# Mutations in a minibinder against Cellulomonas FtsQ/DivIB

The target was the cell division protein FtsQ/DivIB from Cellulomonas.

Target sequence: EGVQVGRADAPPDGLPAVDVPVGDERTLTAVLRVLEQLPPDLLGQVQSVAARTQDTVTMQLRDGPQVDWGSADETPLKVAVLGALRAAPEAAGASVLDVSAPRMPITR

Starting minibinder: SAPEAFAKLFELIEKLRREGKSPEEAFREMKREFEEWLRENGGLTPEALEYIYAAARIYLEEEERRRRRQ

Folding the sequences together gives this model.
């Protein structure tokens, strides 16, 4: 499977650490497409992004939950759904927010 | 809860669009019905509600774009 997963280095400009398989251009492209579409305040809260495939993007929020993003498709919708989940008090205890199917989000 | 609210929101939107309502009509009528549902189901904070309506508008805009292309 050719996966090289290492500890992400601290980003020099406050950007999130990115952890994708070495040489996997499709997966890296998906991650970058997600990141470029995030509003600046959300991007600033992303500690790290990991993806094993282009369809399994996950984010770790700084002092917050893991977010299961899925693919880069529908990222604007996923951003709005994530905002709603995070603004809801009952989600404060969730360890994972899954927006990969944004019309049916899940908290776990 | 917010997940239950999203399920209800998209149920209403999809029903109204199947009935032939325009995106604008679907949003307006969904909002009315959804707010009635919220009164019976515990409500949401104003901030969460703002994000939910933003999601609804994004969904409807994307659906319309797909329909125009195909």
């Amino acid at each position: 499977e050719g996966v090289q997963v290492g500890r992400a280095d601290a980003p020099p400009d406050g950007l999130p650490a990115v952890d994708v398989p070495v040489g996997d251009e499709r997966t890296l492209t998906a991650v970058l497409r997600v990141l470029e579409q995030l509003p600046p305040d959300l991007l600033g809260q992303v500690q790290s992004v990991a993806a094993r495939t282009q369809d399994t993007v996950t984010m770790q929020l700084r002092d917050g939950p893991q977010v299961d993003w899925g693919s880069a498709d529908e990222t604007p919708l996923k951003v709005a759904v994530l905002g709603a989940l995070r603004a809801a008090p009952e989600a404060a205890g969730a360890s994972v927010l899954d927006v990969s199917a944004p019309r049916m989000p899940i908290t776990r | 809860s917010a997940p239950e609210a999203f399920a209800k929101l998209f149920e209403l939107i999809e029903k109204l669009r199947r009935e032939g309502k325009s995106p604008e009509e679907a949003f307006r009528e969904m909002k009315r019905e959804f707010e009635e549902w919220l009164r019976e189901n515990g409500g949401l904070t104003p901030e969460a509600l703002e994000y939910i309506y933003a999601a609804a508008r994004i969904y409807l805009e994307e659906e319309e774009r797909r329909r125009r292309r195909q």

All structures and judgements of binding reported here were predicted by computation, and none was measured.

## Round 1: I52W and A55W

I52W with A55W was likely a large setback for predicted binding relative to the starting design, which served as the first reference. Ile52 and Ala55, on binder helix 3, had only grazed the target, the former at Ala84 and the latter at Leu77, Ala80 and Val81. With two tryptophans the binder could not be placed reliably, suggesting too little room for such large rings.

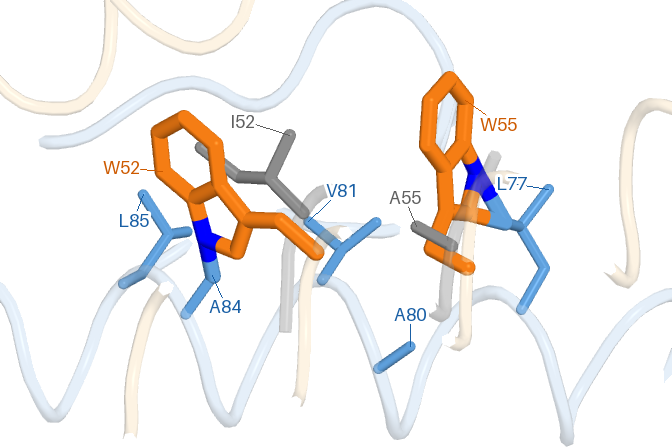
I52W and A55W, with old side chains in gray, new ones in orange, and target residues Leu77, Ala80, Val81, Ala84 and Leu85 in blue. These views use one predicted model apiece and draw its polar contacts as dashes; the discussion ignores those that don't recur across predictions.

## Round 2: P23A and I58V

For the P23A and I58V variant, the predicted strength of binding shrank sharply. Binder position 23, in helix 2, made no lasting target contact in either form. Val58 lay against the target's Pro76 and Leu77 as isoleucine had, and the binder's Ala55 settled onto target Ala80. These contacts did not explain the loss.

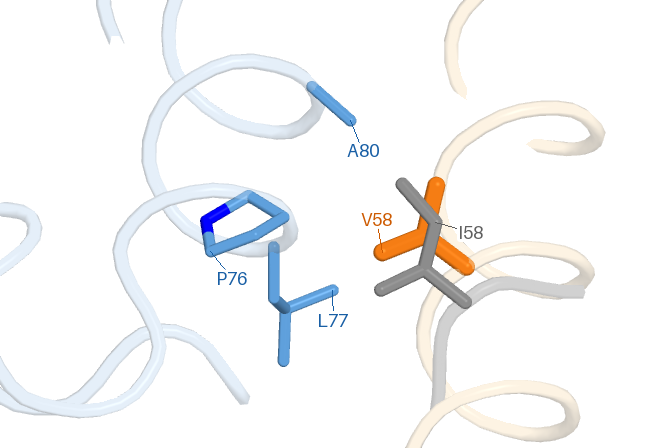
I58V beside target residues Pro76, Leu77 and Ala80.

## Round 3: A48V and Y51H

The A48V and Y51H variant was predicted to bind about as well as the reference, and was not kept. Valine extended the contact at position 48 from target Ala87 to Ala88, while histidine covered target Gly83 and Ala84 as tyrosine had. The binder's Tyr59 also reached target Leu77, but the added contacts brought no net benefit.

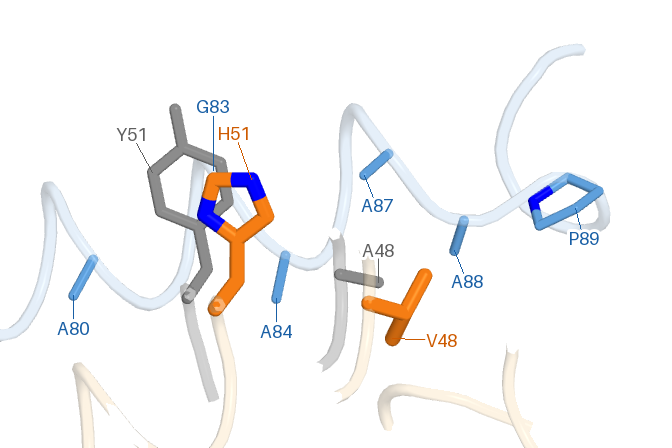
A48V and Y51H with target residues including Gly83, Ala84, Ala87 and Ala88.

## Round 4: Y51M and A55D

The Y51M and A55D variant, set against the reference, was a far weaker binder in the prediction. No dependable bound arrangement emerged. Methionine removed the ring that had covered target Gly83 and Ala84, and aspartate put a charge where Ala55 had faced nonpolar target residues. Burying a carboxylate without a partner is costly, which may account for the result.

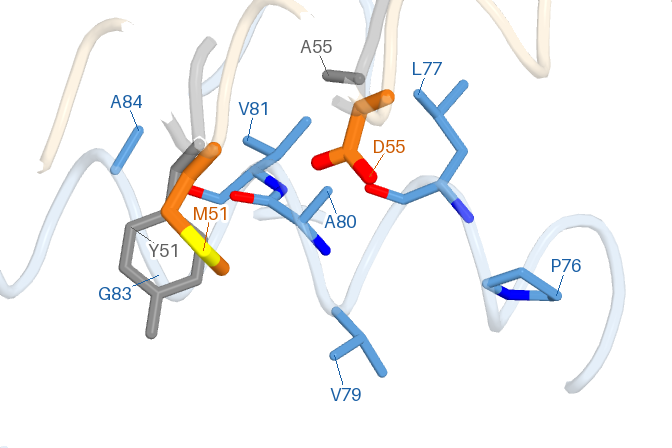
Y51M and A55D laid onto the earlier design's pose, with target residues including Leu77, Ala80, Val81, Gly83 and Ala84.

## Round 5: F6Y and A48E

The assessment of F6Y with A48E was a large loss in predicted affinity. Phe6, on binder helix 1, had rested against target Val81, Ala84 and Pro105, and Ala48 against target Ala87. The variant had no convincing placement. Both mutations brought polar groups to nonpolar surfaces, so either could have been responsible.

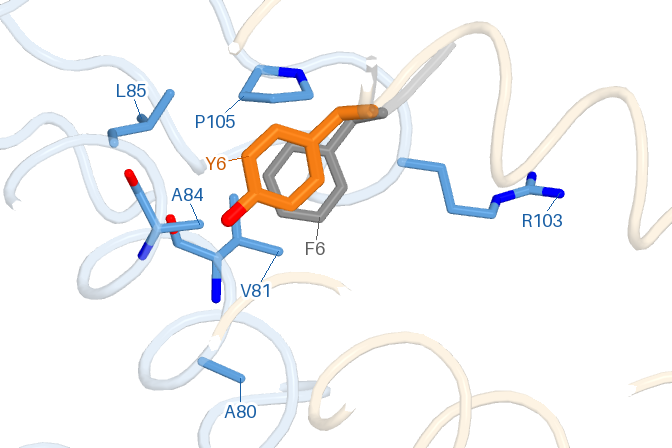
F6Y laid onto the earlier design's pose, with target residues including Val81, Ala84 and Pro105.

## Round 6: F10Y and E11R

F10Y with E11R was likely a setback for computed binding. Tyr10 preserved the phenylalanine's contact with target Arg103 and added a hydrogen bond to the backbone of target Pro102. Binder position 11 had no consistent contact before or after. The new bond may not have repaid the cost of stripping water from the hydroxyl, although the charge reversal at position 11 could also have mattered.

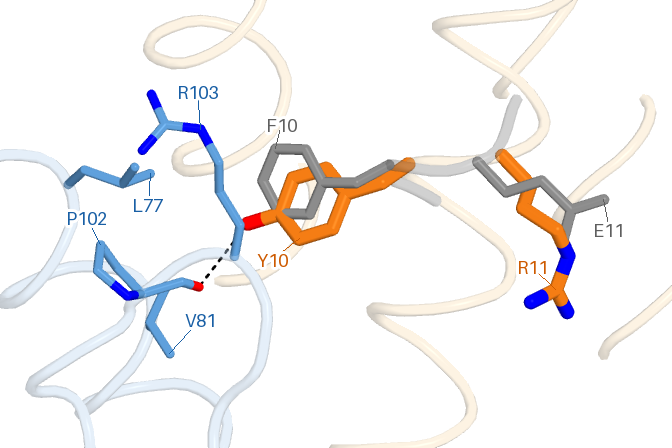
F10Y and E11R with target residues Leu77, Val81, Pro102 and Arg103.

## Round 7: F6L and I58A

For the F6L and I58A variant, the modelled strength of binding fell. Leu6 kept target Ala84 and Pro105 and exchanged Val81 for Leu85, while Ala58 kept target Leu77 but lost Pro76. Elsewhere, binder Phe10 gained target Leu77 and Val81, binder Ala55 gained target Ala80, and binder Thr45 left target Pro89. Reduced packing at position 58 was a plausible cause, though it was not isolated.

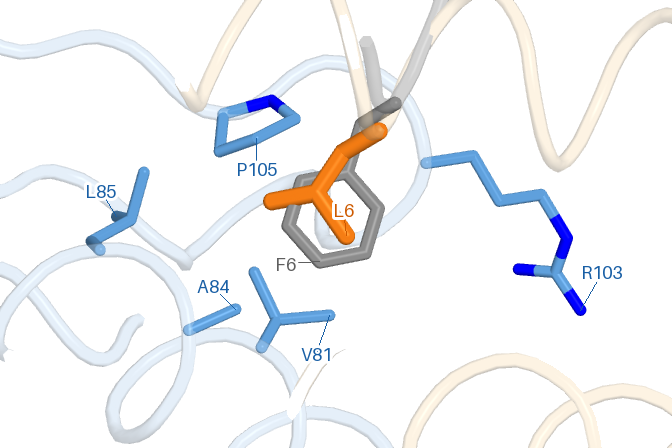
F6L among target residues Val81, Ala84, Leu85, Arg103 and Pro105.

## Round 8: P3M and Y59L

The P3M and Y59L variant was expected to bind the target less well. Pro3 had sat against target Leu85, whereas methionine only brushed Glu90, Pro105, Ile106 and Thr107. Leu59 met target Leu77 in place of Arg103. The binder's Ile52 gained contact with target Ala84, but its Glu62 came close to target Glu74. That repulsion and the lost contacts may each have contributed.

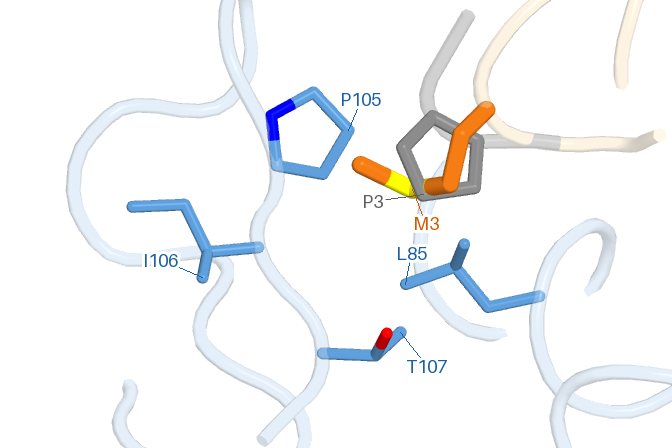
P3M near target residues Leu85, Pro105, Ile106 and Thr107.

## Round 9: A48V and A54E

The A48V and A54E variant was a stronger predicted binder than the reference, and replaced it. Val48 again spanned target Ala87 and Ala88, and Glu54 leaned on target Ala80, which alanine had scarcely reached. Both longer side chains plausibly improved the fit against these small residues. Since A48V had brought no gain alongside Y51H, it could not be given sole credit.

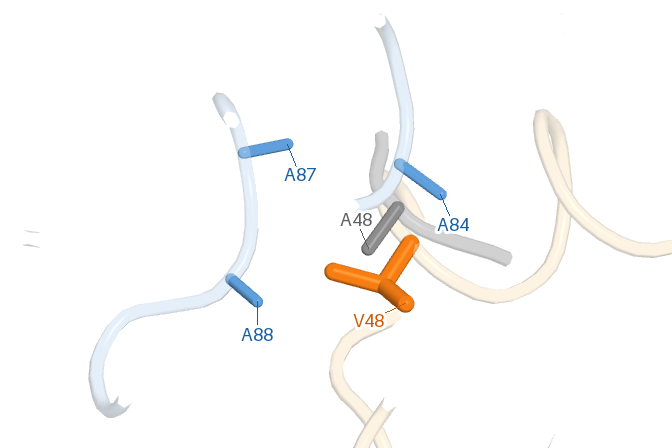
A48V beside target residues Ala84, Ala87 and Ala88.

## Round 10: S1Y and Y59K

S1Y with Y59K was likely a severe setback for predicted binding. In the new reference, Ser1 touched target Glu90 and Tyr59 lay against target Arg103, but the variant's position on the target was uncertain. Lysine would replace an aromatic neighbour of the arginine with a like charge, a possible cause alongside the added bulk at position 1.

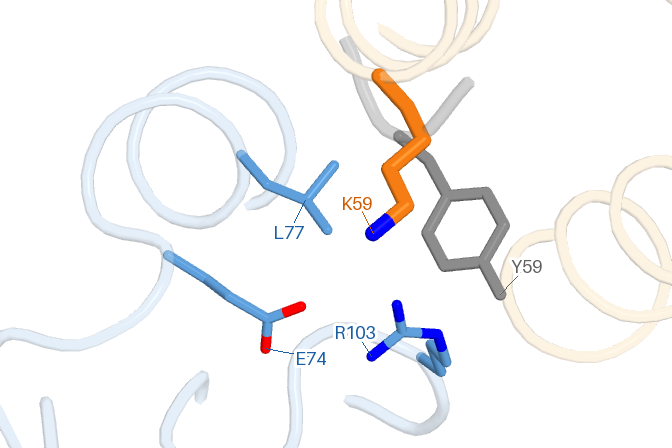
Y59K with target residues Glu74, Leu77 and Arg103.

## Round 11: P3N and A55L

For the P3N and A55L variant, computed binding strength dropped steeply. No reliable complex was obtained. Asparagine replaced the proline that had met target Leu85, and leucine enlarged the side chain facing target Leu77, Ala80 and Val81. Because leucine is nonpolar, the result hinted that size alone could be a problem at position 55.

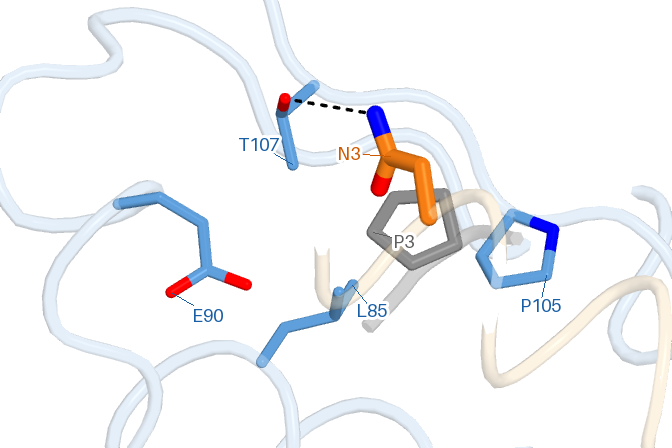
P3N with target residues Leu85, Glu90, Pro105 and Thr107.

## Round 12: Y51R and E54K

The Y51R and E54K variant was modelled as binding about equally well, and the reference stood. Arg51 still covered target Gly83 and Ala84, though not Ala87, which tyrosine reached in this reference. Lys54 gave up target Ala80 and found no stable partner. Neither the aromatic ring nor the glutamate appeared essential, unless the two mutations offset each other.

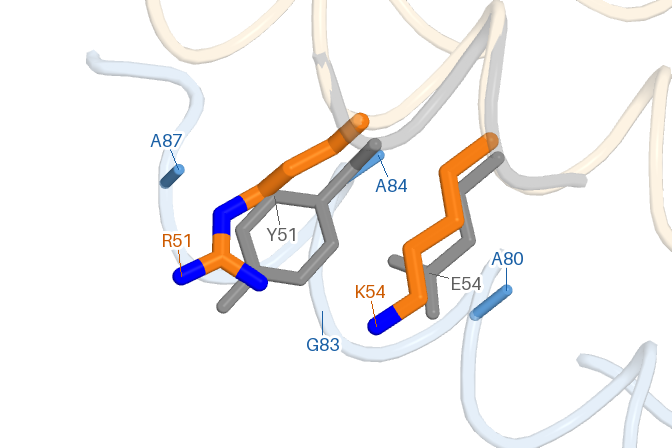
Y51R and E54K with target residues Ala80, Gly83, Ala84 and Ala87.

## Round 13: F10D and V48W

Set against the reference, the F10D and V48W variant was a much weaker predicted binder. It could not be positioned with any certainty. Aspartate removed the ring that had lain against target Arg103, and tryptophan may have been too large for the valine's place on target Ala87 and Ala88.

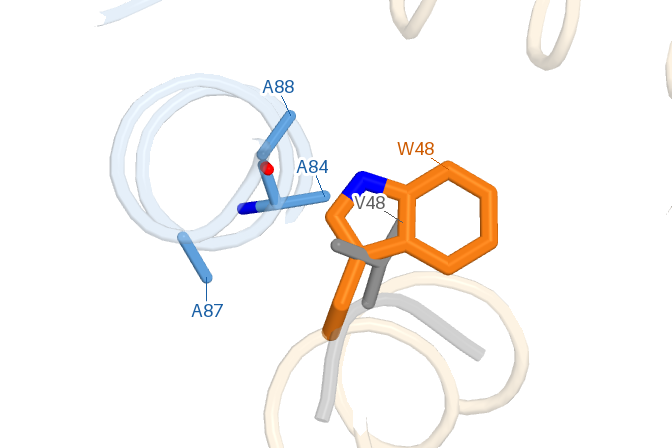
V48W beside target residues Ala84, Ala87 and Ala88.

## Round 14: F10Y and V48E

The reading for F10Y with V48E was a large loss in computed affinity. Tyr10 stayed on target Arg103. Glu48 still met target Ala87 and Ala88, but approached the like charge of Glu90. Binder Pro3 gained target Pro105, while binder Ser1 lost Glu90, binder Tyr51 lost Ala87, and the salt bridge from binder Glu14 to target Arg103 disappeared. Repulsion and the broken bridge offered a reasonable explanation.

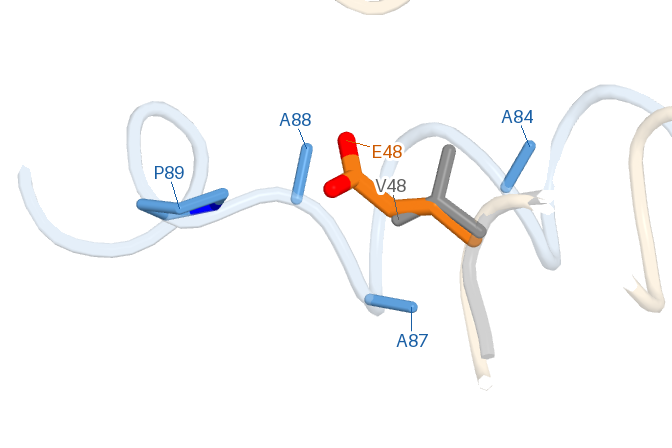
V48E beside target residues Ala84, Ala87, Ala88 and Pro89.

## Round 15: A55I and Y59W

A55I with Y59W was likely a major setback for modelled binding. The prediction gave no trustworthy binding mode. Tryptophan may have disturbed the contact with target Arg103, but crowding by isoleucine against target Leu77, Ala80 and Val81 would agree with the earlier enlargements of binder Ala55.

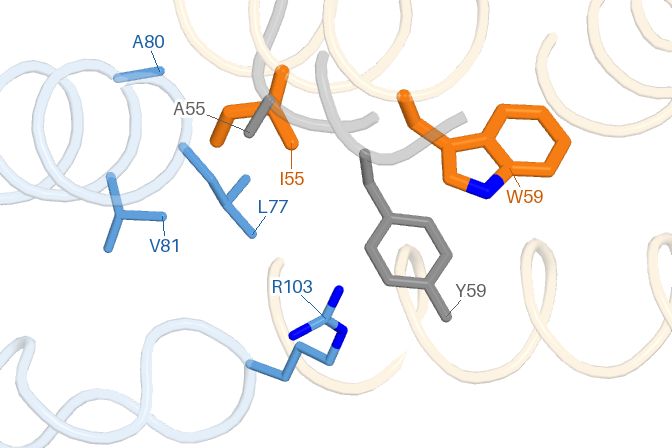
A55I and Y59W with target residues Leu77, Ala80, Val81 and Arg103.

## Round 16: P3A and F6I

For the P3A and F6I variant, the predicted strength of binding grew, and it became the reference. Ala3 met target Pro105 instead of Leu85, and Ile6 kept Pro105 while losing Val81 and Ala84. Binder Ser1 and Glu54 also parted from target Glu90 and Ala80, respectively. Smaller side chains may have let helix 1 sit more comfortably, but the contacts alone did not explain the gain.

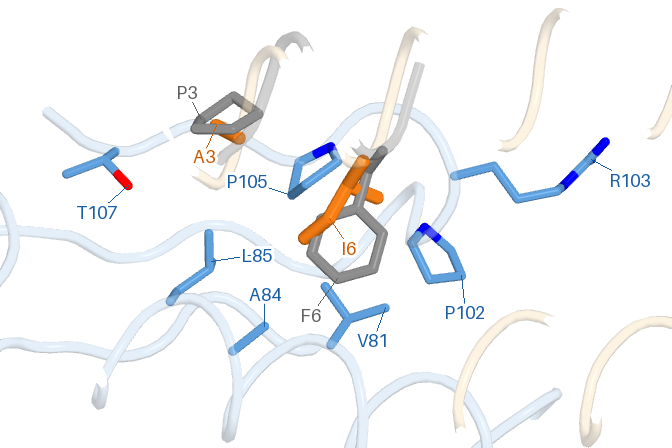
P3A and F6I with target residues including Val81, Ala84, Leu85 and Pro105.

## Round 17: I6L and R69A

The I6L and R69A variant was predicted to bind about equally well, and was not carried forward. Leu6 touched target Val81 as well as Pro105, and binder Ala2 gained target Leu85. Binder position 69 made no persistent target contact in either form. Position 6 thus seemed to accept either aliphatic isomer.

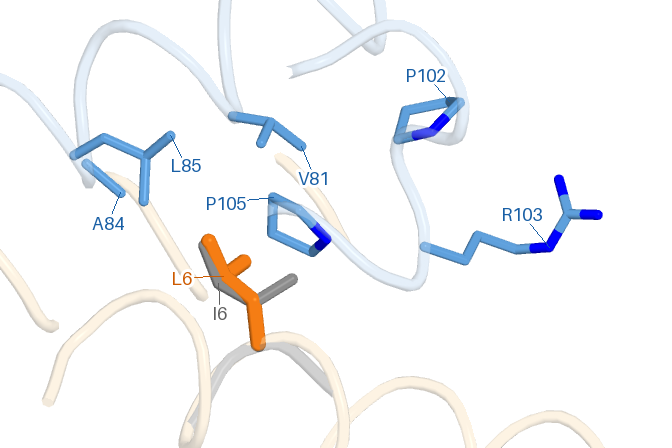
I6L with target residues including Val81, Leu85 and Pro105.

## Round 18: F10E and E14D

The F10E and E14D variant, compared with the reference, was a far weaker computed binder. Glu10 still lay against target Arg103, but the shorter Asp14 lost its salt bridge to that residue. Binder Arg66 came near the same arginine, while binder Ser1 regained target Glu90. Nearby negative charge was apparently no substitute for a ring and an acid long enough to reach.

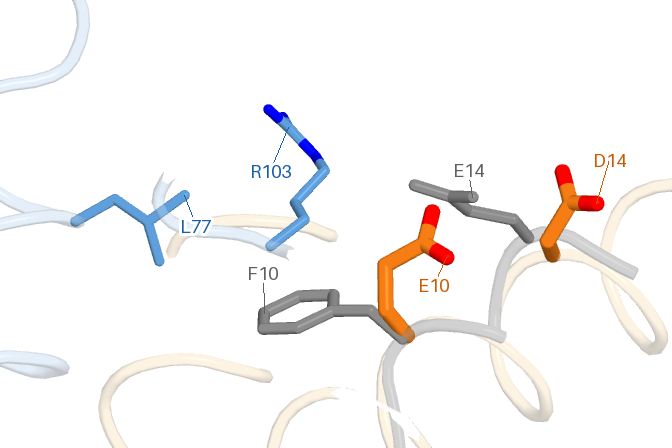
F10E and E14D with target residues Leu77 and Arg103.

## The final design and the target's preferences

The best design was that of round 16, which carried P3A, F6I, A48V and A54E and was predicted to bind far better than the starting design.

Final sequence: SAAEAIAKLFELIEKLRREGKSPEEAFREMKREFEEWLRENGGLTPEVLEYIYEAARIYLEEEERRRRRQ

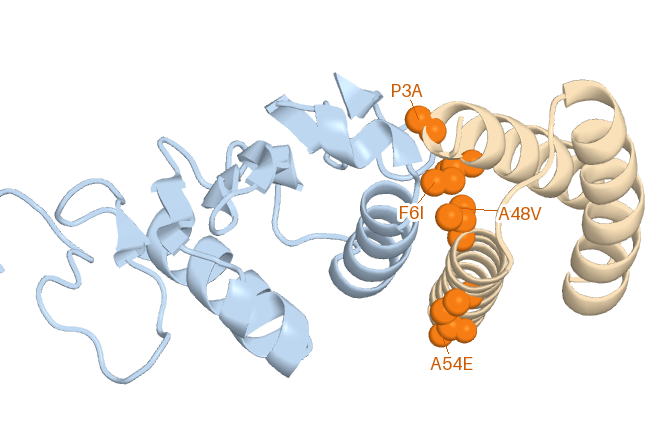
The whole final complex, with the target in pale blue, the binder in pale orange, and side chains that differ from the start as orange spheres.

Because mutations came in pairs, preferences at single positions remained inferences. On binder helix 1, the predictions favored Ala3 together with isoleucine or leucine at position 6, against target Pro105. They also favored keeping Phe10 and Glu14, which gave target Arg103 an aromatic surface and a salt bridge. A backbone hydrogen bond linked binder Ala2 to target Glu90 in both the starting and final designs.

On binder helix 3, the predictions favored a modest nonpolar residue, valine, at position 48 against target Ala87 and Ala88, a small alanine at 55, isoleucine at 58 against target Pro76 and Leu77, and tyrosine at 59 against target Leu77 and Arg103. Positions 51 and 54 were more permissive, accepting histidine or arginine at the former and glutamate or lysine at the latter.

The predictions most consistently disfavored enlarging binder Ala55, since every such variant lacked a reliable bound structure. They also went against variants with glutamate or tryptophan at 48, tyrosine at 6, tyrosine or an acid at 10, a shortened side chain at 14 or 58, or any tested replacement of Tyr59.